Mutating a minibinder against ribosomal RNA small subunit methyltransferase E

The target is ribosomal RNA small subunit methyltransferase E from unclassified Chloroflexota.

Target sequence: MNRFFIEPAQVAGPEVRLDGEIAHQLSRVLRLEAGDHILLLDGLGFEYEAELKAVLRQGKSDTATGEIIEKRPAAGEPHLQVTLYQALLKGEKFDVVLQKGTEVGVSRFVPILTERCVGQAARPDRWKKIVREAAEQSRRGKLPELVEKPLKLTEALDRIKSEGHLAFMAWEEETALSFHELPEGLSGLGILIGPEGGFSRKEAELAQAAGVQTLSLGKRILRAETAGPIATALALYQSGDM

Starting binder sequence: GLTEKEIKKRNHIRQYLLNLRYLSRVLARVGEKIAKGGSEEDIERYEKVLEKFKHVFELLIEVINEK

Folding the sequences together gives this model.
Amino acid sequence: MNRFFIEPAQVAGPEVRLDGEIAHQLSRVLRLEAGDHILLLDGLGFEYEAELKAVLRQGKSDTATGEIIEKRPAAGEPHLQVTLYQALLKGEKFDVVLQKGTEVGVSRFVPILTERCVGQAARPDRWKKIVREAAEQSRRGKLPELVEKPLKLTEALDRIKSEGHLAFMAWEEETALSFHELPEGLSGLGILIGPEGGFSRKEAELAQAAGVQTLSLGKRILRAETAGPIATALALYQSGDM
Amino acid sequence: GLTEKEIKKRNHIRQYLLNLRYLSRVLARVGEKIAKGGSEEDIERYEKVLEKFKHVFELLIEVINEK
């Protein structure tokens, strides 16, 4: 059954109206017809099974209508809500973090600016598309949240304190704590990942002063775009959400 | 209800308490290893984690005493 994320407003009682890219995909790419069933996700944790009633192929303005047969909670979402605070990366590496982080089960992405970042412009429209496509492909029941404006490290640390959740900073110089010993019984967890050059000692000390512990990711050096998805997987494995 | 400042203070306290809970479990695990004949490296690790615990505890006391 084909899956699409929709805007909640597209559902009107027992009916759904589809247009734009979704209508194009179901009509032109998938060639669905009246009587076919699709799965629609509101991005808020509900899914709707709908039967197509009409597919209108009108050039650039394809549309479709459907009748909702069943509404149910979306399956397959983790209980542990991981927020990935990812330093901006060179080239397409940040795209990889979004793709693989979404696939693994990240709940919220927060781009951050750190001392060793090399200047990259924020691309929120591109990032939203990547997250949406990854969520659909990986069959997520919710769309991960994406903070569009990168935060300075200090702003991210302030957010962590004000939200009251535990957070860890991945730092290769840490010798006492590691991701082998993540806590149990959490509903939320922040994970901070540095750019290619890592976090500086000053940045690690700033995190520690804000109550954010530094952790080692193990004996090998992970690339910046690998570290976030892997740390998320380790956290979700520990919570029983893998 | 609670003011924005009161909610923020409560959330800071929550974050520090979660941190202390985490660190105490690490201390317990390393302490058990030491009691069973742990290495000097285990003792050094215990001491480092204990310093982290003390630091977070100080942060907690400071936030409780604000205002």
């Amino acid at each position: 059954m084909n899956r699409f994320f929709i805007e909640p407003a597209q559902v009107a009682g027992p009916e759904v109206r589809l247009d734009g890219e979704i209508a194009h995909q179901l009509s032109r790419v998938l060639r669905l017809e009246a009587g076919d069933h699709i799965l629609l996700l509101d991005g808020l944790g509900f899914e709707y099974e709908a039967e197509l009633k009409a597919v209108l192929r009108q050039g650039k303005s394809d549309t479709a209508t459907g009748e909702i047969i069943e509404k149910r909670p979306a399956a397959g979402e983790p209980h542990l809500q991981v927020t990935l605070y990812q330093a901006l990366l060179k080239g397409e590496k940040f795209d990889v973090v979004l793709q693989k982080g979404t696939e693994v089960g990240v709940s919220r992405f927060v781009p951050i600016l750190t001392e060793r970042c090399v200047g990259q412009a924020a691309r929120p429209d591109r990032w939203k598309k990547i997250v949406r496509e990854a969520a659909e492909q990986s069959r997520r029941g919710k769309l991960p949240e994406l903070v569009e404006k990168p935060l300075k490290l200090t702003e991210a640390l302030d957010r962590i304190k004000s939200e009251g959740h535990l957070a860890f900073m991945a730092w290769e110089e840490e010798t006492a704590l590691s991701f082998h010993e993540l806590p149990e019984g959490l509903s939320g967890l922040g994970i901070l990942i540095g750019p290619e050059g890592g976090f500086s000692r000053k940045e690690a000390e700033l995190a520690q002063a804000a109550g954010v512990q530094t952790l080692s990711l193990g004996k090998r050096i992970l690339r910046a775009e690998t570290a976030g998805p892997i740390a998320t997987a380790l956290a979700l494995y520990q919570s029983g959400d893998m | 209800g609670l003011t924005e400042k009161e909610i923020k203070k409560r959330n800071h306290i929550r974050q520090y308490l979660l941190n202390l809970r985490y660190l105490s479990r690490v201390l317990a695990r390393v302490g058990e290893k030491i009691a069973k004949g742990g290495s000097e490296e285990d003792i050094e690790r215990y001491e480092k984690v204990l310093e982290k615990f003390k630091h977070v505890f100080e942060l907690l006391i400071e936030v409780i005493n604000e205002k």

Every structure and binding outcome here is a computed prediction, and nothing has been measured.

1. Q: What does R21E+R29K do to the starting design? A: It ranks far lower, so the start remains the parent, the design on which the next step builds. The parent's Arg21 hydrogen-bonds to the backbone of target Glu184, and its Arg29 forms a salt bridge with target Glu181. The variant cannot be placed reliably, perhaps because these acidic residues repel the new glutamate.

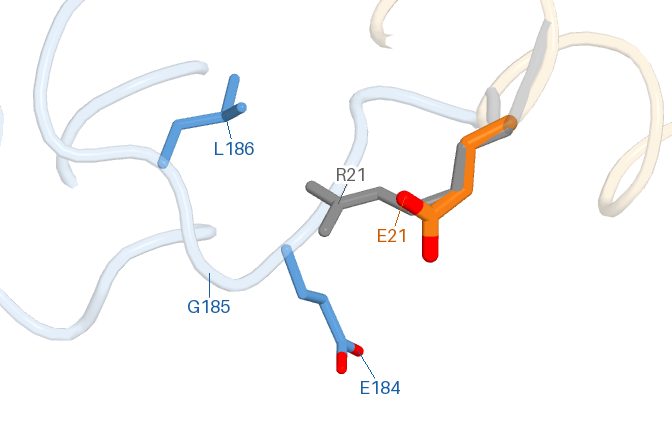
R21E laid onto the parent's pose near target Glu184, with the old side chain gray, the new one orange and target residues blue. These views use one predicted model apiece and draw its polar contacts as dashes; a bond that most other predictions lack is treated as absent in the text.

2. Q: How does R45V+V56Y fare? A: The pair is predicted to be very damaging, leaving no dependable pose. Valine cannot reproduce binder Arg45's hydrogen bond to the target's Ala176 backbone or its salt bridge with Glu181. Tyrosine adds bulk where binder Val56 only grazes target Gln213, so either mutation could be responsible.

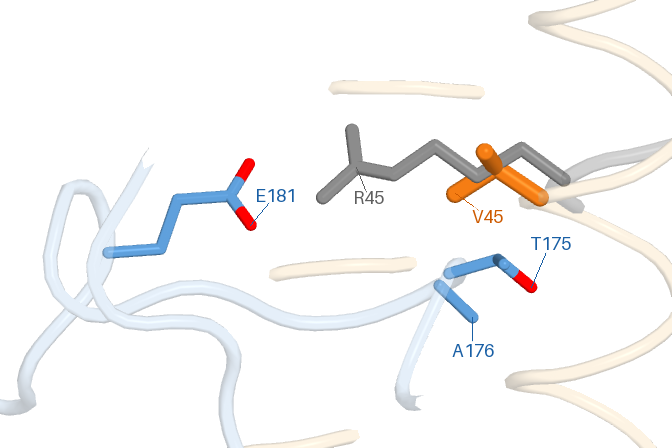
R45V laid onto the parent's pose, with target Thr175, Ala176 and Glu181.

3. Q: What follows from R14K+L18Q+V26T? A: The design ranks far lower, and its placement is uncertain. Binder Arg14 makes little contact, but Leu18 rests against target Leu166, and Val26 against target Leu177 and Glu181. Polar replacements probably suit those target leucines poorly.

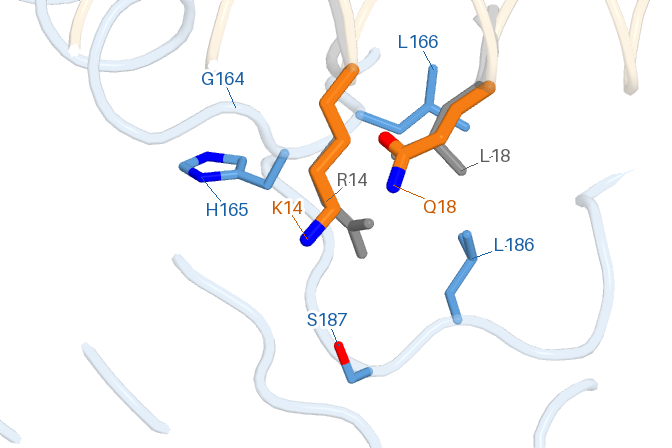
L18Q and R14K overlaid on the parent's pose near target Gly164, Leu166 and Ser187.

4. Q: And R14D+N19E+Y22D? A: Binding is predicted to be much weaker, with no reliable pose. Binder Asn19 hydrogen-bonds to target Gln213 and the Gly211 backbone, while binder Tyr22 lies against target Phe168, Leu177 and Pro183. The acidic replacements remove a hydrogen-bond donor and bring charge to a nonpolar patch, both plausible costs.

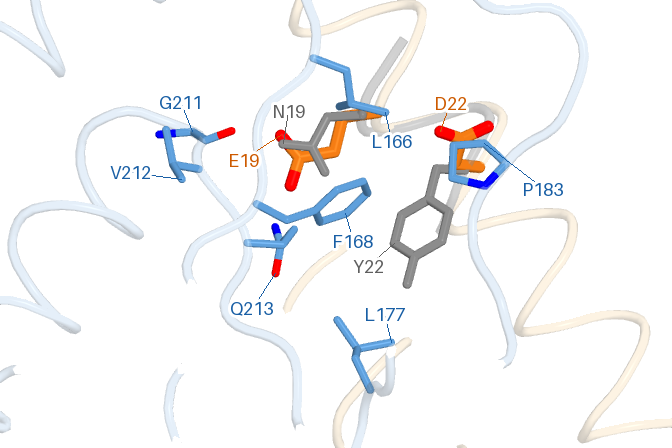
Y22D and N19E on the parent's pose, with target Phe168, Leu177, Pro183, Gly211 and Gln213.

5. Q: What happens with R21I+L59F? A: It ranks lower and docks differently. Binder residue 21 trades its bond to the target's Glu184 backbone for packing against Leu234, while binder Phe59 finds no lasting contact. Isoleucine may favor a different, greasier site, though this step does not isolate it.

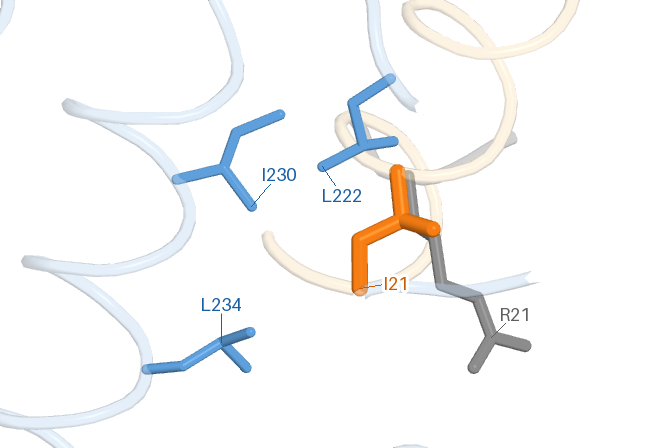
R21I with the old binder laid onto the new pose, near target Leu222, Ile230 and Leu234.

6. Q: How does N11H+R29F+R45F compare with the parent? A: It ranks far lower and has no trustworthy pose. The parent's Asn11 hydrogen-bonds to the backbone of target Ser162, and both arginines pair with target Glu181. Phenylalanine offers neither charge nor hydrogen bonds, which may leave that acidic spot poorly matched.

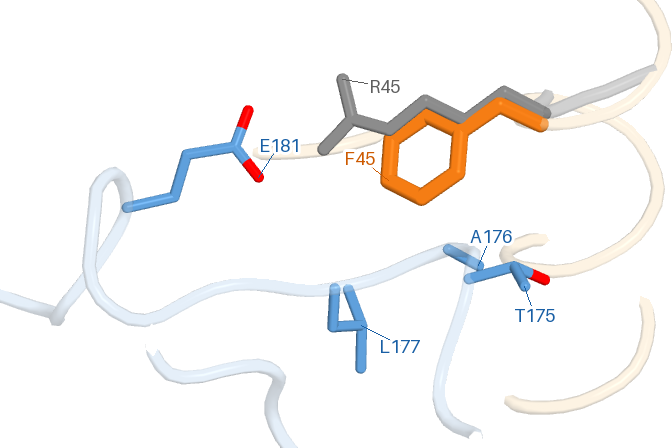
R45F set on the parent's pose beside target Ala176, Leu177 and Glu181.

7. Q: What is the effect of N11T+Q15Y? A: The pair is predicted to be tolerated, ranking about level, and the parent stays. Binder Tyr15 adds packing against target Ile160, Lys161 and His165. However, binder Thr11 loses the bond to target Ser162, and binder Asn19 loses its bonds to target Gly211 and Gln213, so gains and losses may cancel.

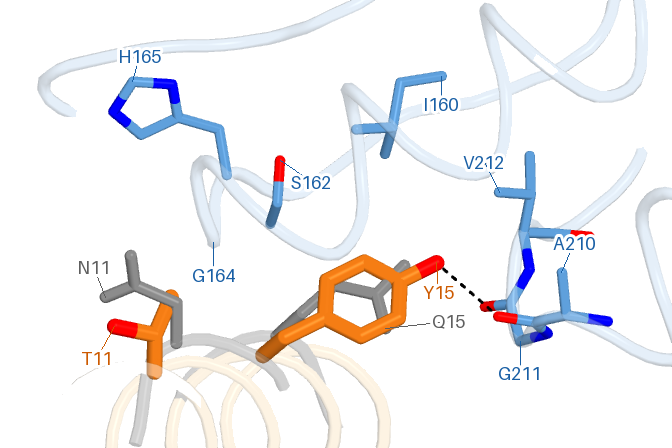
Q15Y and N11T with target Ile160, Ser162, Gly164 and Gly211.

8. Q: Where does K8R+R14G+K52L rank? A: Lower than the parent. Binder Leu52 still touches target Leu177 but cannot keep lysine's salt bridge with target Glu174. Binder positions 8 and 14 only brush the target before and after, although glycine may also loosen the first helix.

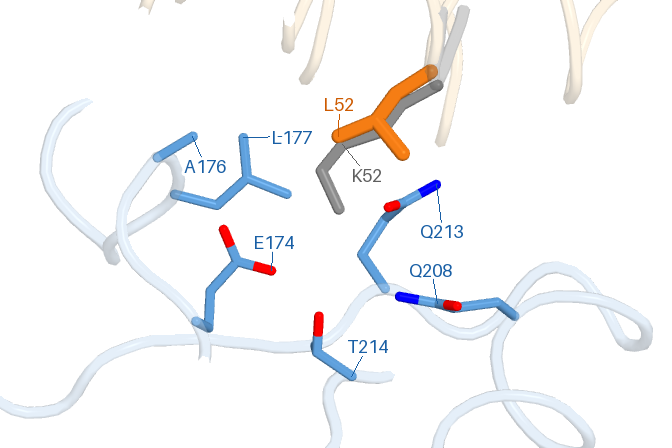
K52L with target Glu174, Leu177 and Gln213.

9. Q: What comes of H12T+N19A? A: It is predicted to bind much more weakly, in a different pose. The parent's His12 leans on target Lys161, and its Asn19 bonds to target Gly211 and Gln213. Neither replacement holds a steady contact, and losing the amide's hydrogen bonds is a likely cost.

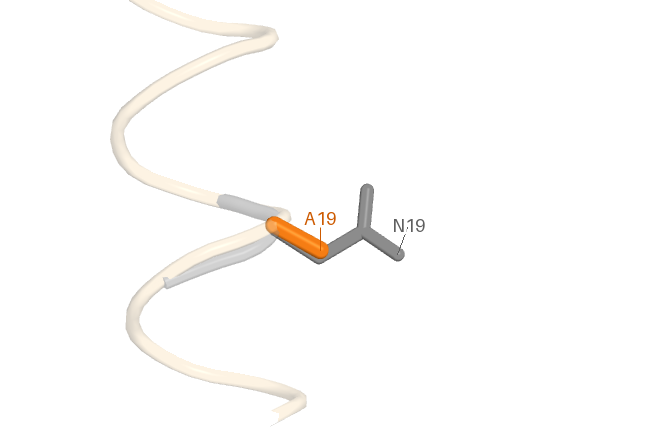
N19A with the old binder laid onto the new pose, where no target residue is near enough to draw.

10. Q: How about V26I+R45N? A: This step is predicted to be damaging. Binder Ile26 keeps valine's target partners, Leu177 and Glu181, but the shorter Asn45 loses arginine's bonds to target Ala176 and Glu181. Binder Gln15 also loses its hydrogen bonds to the target backbone, suggesting that the disturbance spreads along the interface.

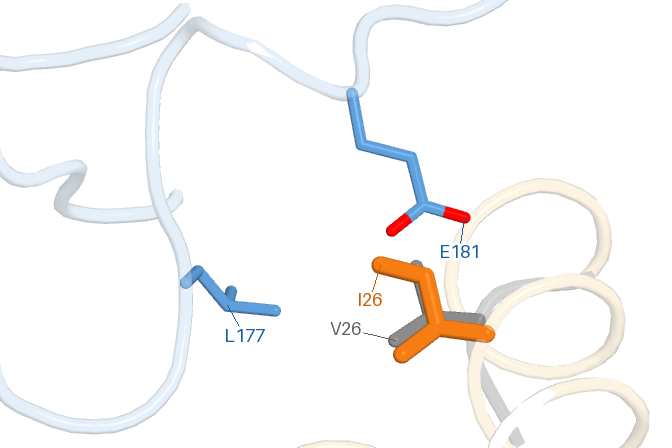
V26I beside target Leu177 and Glu181.

11. Q: What does Q15F+R29K do? A: It ranks higher and becomes the parent. Binder Phe15 gives up glutamine's hydrogen bonds to the target's Ala210 and Gly211 backbone, but packs across Ile160, Lys161, Gly164, Gly211 and Val212. Binder His55 gains a bond to the backbone of target Ala209, while the salt bridge from binder position 29 disappears. The ring's broader packing is the likelier benefit, though neither mutation is tested alone.

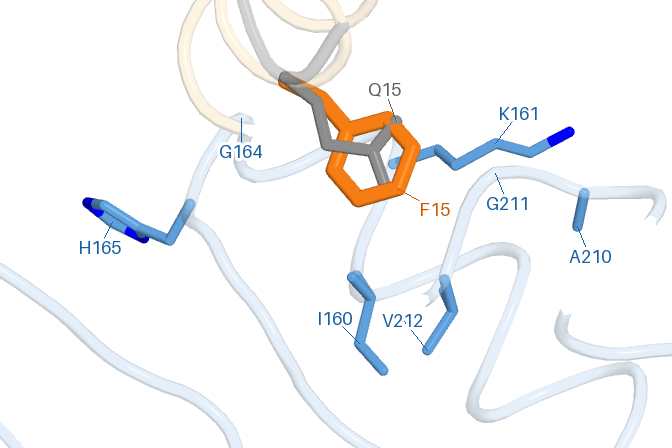
Q15F among target Ile160, Lys161, Gly164, Gly211 and Val212.

12. Q: How does this parent respond to H12T+Y16H+F57V? A: The ranking is essentially unchanged, and the mutations are not kept. Binder Thr12 replaces histidine's packing on target Lys161 with a hydrogen bond between their backbones. Binder position 16 stays marginal and 57 has no stable contact, consistent with a neutral result.

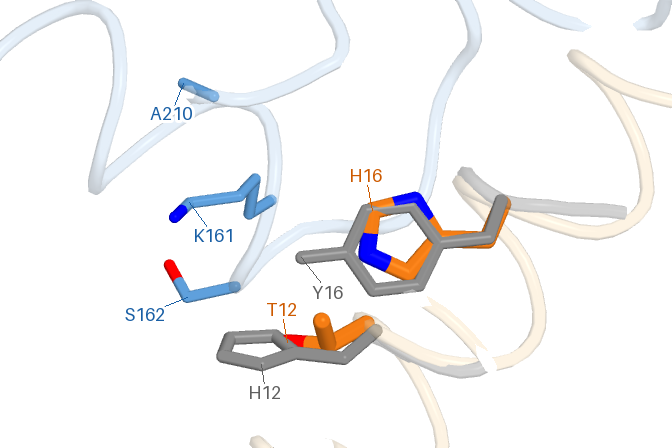
H12T and Y16H with target Lys161, Ser162 and Ala210.

13. Q: What is predicted for F15L+N19T+E51A? A: Much weaker binding is predicted, with no settled pose. Leucine offers less surface than binder Phe15, and threonine may not reach Asn19's target partners, Gly211 and Gln213. Binder Glu51 has no regular contact to lose, making it a less likely cause.

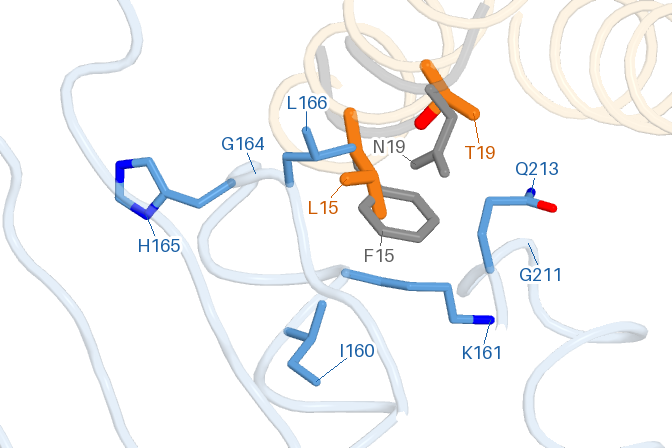
F15L and N19T laid onto the parent's pose near target Ile160, Gly211 and Gln213.

14. Q: And for F15V+N19L+K52F? A: The trio is predicted to be severely damaging, and the binder cannot be positioned with confidence. It removes the ring against target Ile160, the amide bonded to target Gly211 and Gln213, and the charge paired with target Glu174. Their shares of the loss cannot be separated.

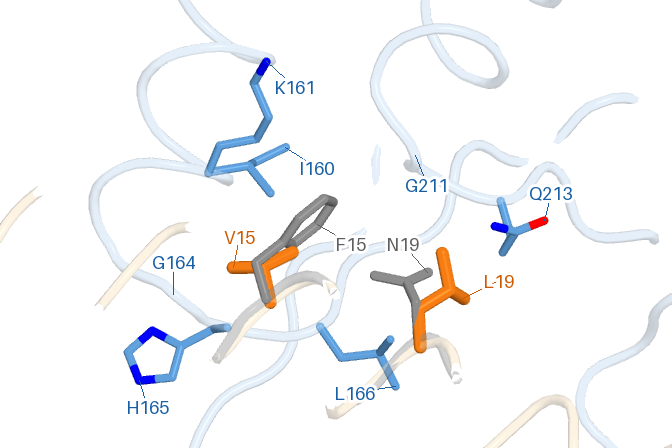
F15V and N19L overlaid on the parent's pose, with target Ile160, Leu166 and Gln213.

15. Q: How does G1H+H12T+K48V fare? A: It is predicted to be advantageous, and all three mutations pass into the new parent. Binder His1 makes no lasting contact, Thr12 only skims target Lys161, and Val48 loses lysine's hydrogen bond to target Thr175 and most of its contact with Ala176. Binder Arg25 gains packing on target Pro183, while binder Arg45 loses its salt bridge. These contacts do not explain the gain.

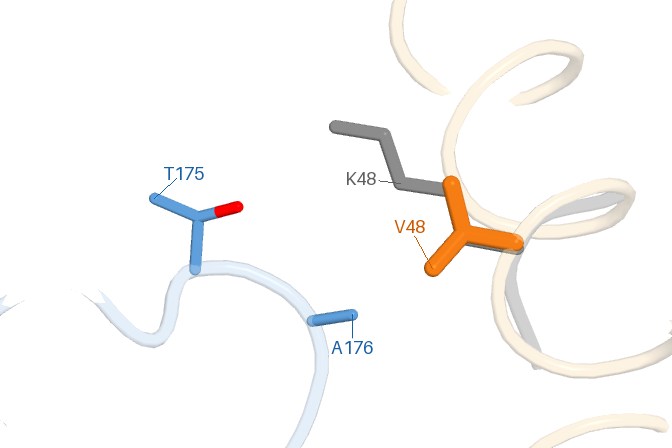
K48V beside target Thr175 and Ala176.

16. Q: What results from E6Q+R21E+H55V? A: The variant ranks far lower and sits differently on the target. Binder residue 21 leaves target Pro183, Val55 lacks histidine's bonds to the backbone of target Gln208 and Ala209, and binder position 6 still has no steady partner. R21E again accompanies a large drop, as in step 1, but is not isolated.

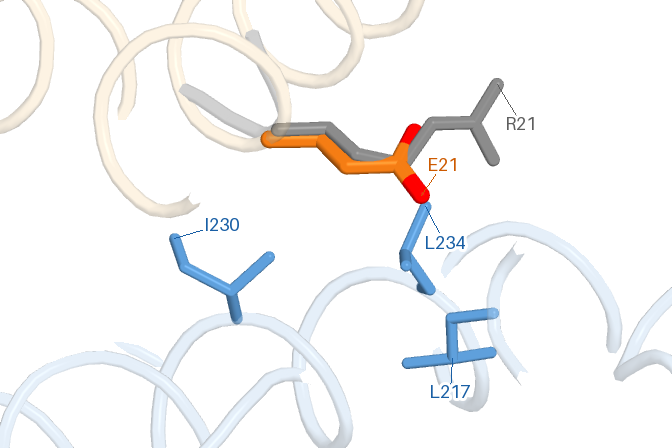
R21E with the old binder laid onto the new pose, near target Leu217, Ile230 and Leu234.

17. Q: What happens with Y16H+S24G+E32A? A: It ranks far lower, and the parent stays. Binder His16 grazes target Ala210, positions 24 and 32 have no stable contacts before or after, and binder Arg14 loses its packing on target Gly164. That hardly explains so large a drop; glycine may destabilize the first helix.

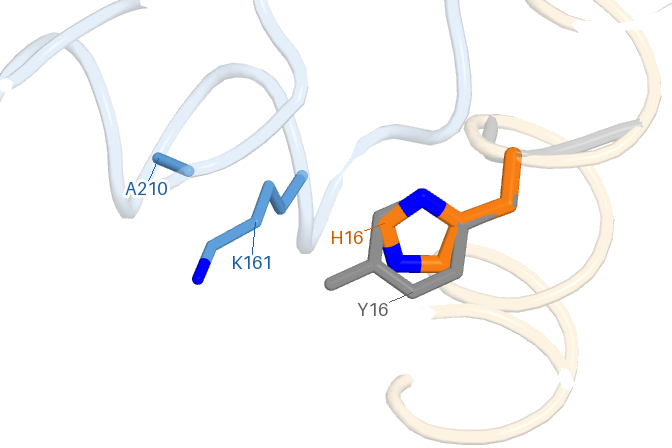
Y16H with target Lys161 and Ala210.

The best design overall comes from step 15 and carries G1H+H12T+Q15F+R29K+K48V. It ranks higher than the start, and its interface is predicted with confidence.

Final binder sequence: HLTEKEIKKRNTIRFYLLNLRYLSRVLAKVGEKIAKGGSEEDIERYEVVLEKFKHVFELLIEVINEK

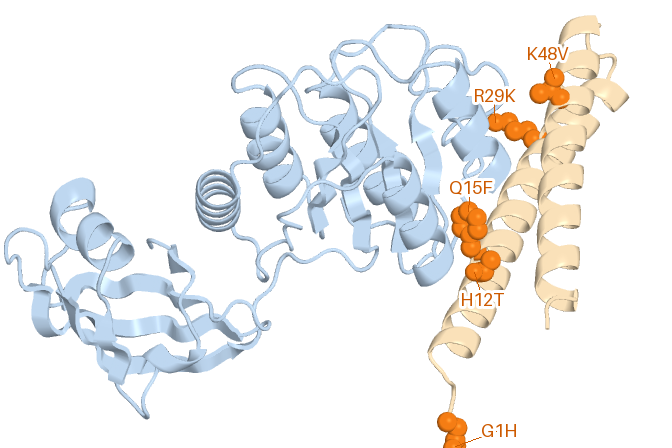
The whole final complex, with the target pale blue, the binder pale orange and side chains that differ from the start as orange spheres.

The predictions favor a first helix that combines nonpolar packing with hydrogen bonds to the target's backbone. Binder position 15 appears to suit an aromatic ring against target Ile160, Lys161 and Val212. Binder Leu18 covers target Leu166, while binder Tyr22, Leu23, Val26 and, from the second helix, Val49 gather around target Leu177.

The favored polar pairings, binder first, are Asn19 with Gly211 and Gln213, Asn11 with Ser162, Arg14 with Gly164 and Ser187, Arg25 with Glu181, Arg45 with Ala176, His55 with Gln208 and Ala209, and Lys52 with Glu174. Binder positions 12 and 48 accept smaller side chains, and salt bridges to target Glu181 appear dispensable.

Because every step combines mutations, the cautions are inferences. The predictions disfavor replacing binder Asn19, Arg45 or Lys52, putting acidic residues at 21 or 22, making 18 and 26 polar, shrinking Phe15, and introducing glycine into the first helix.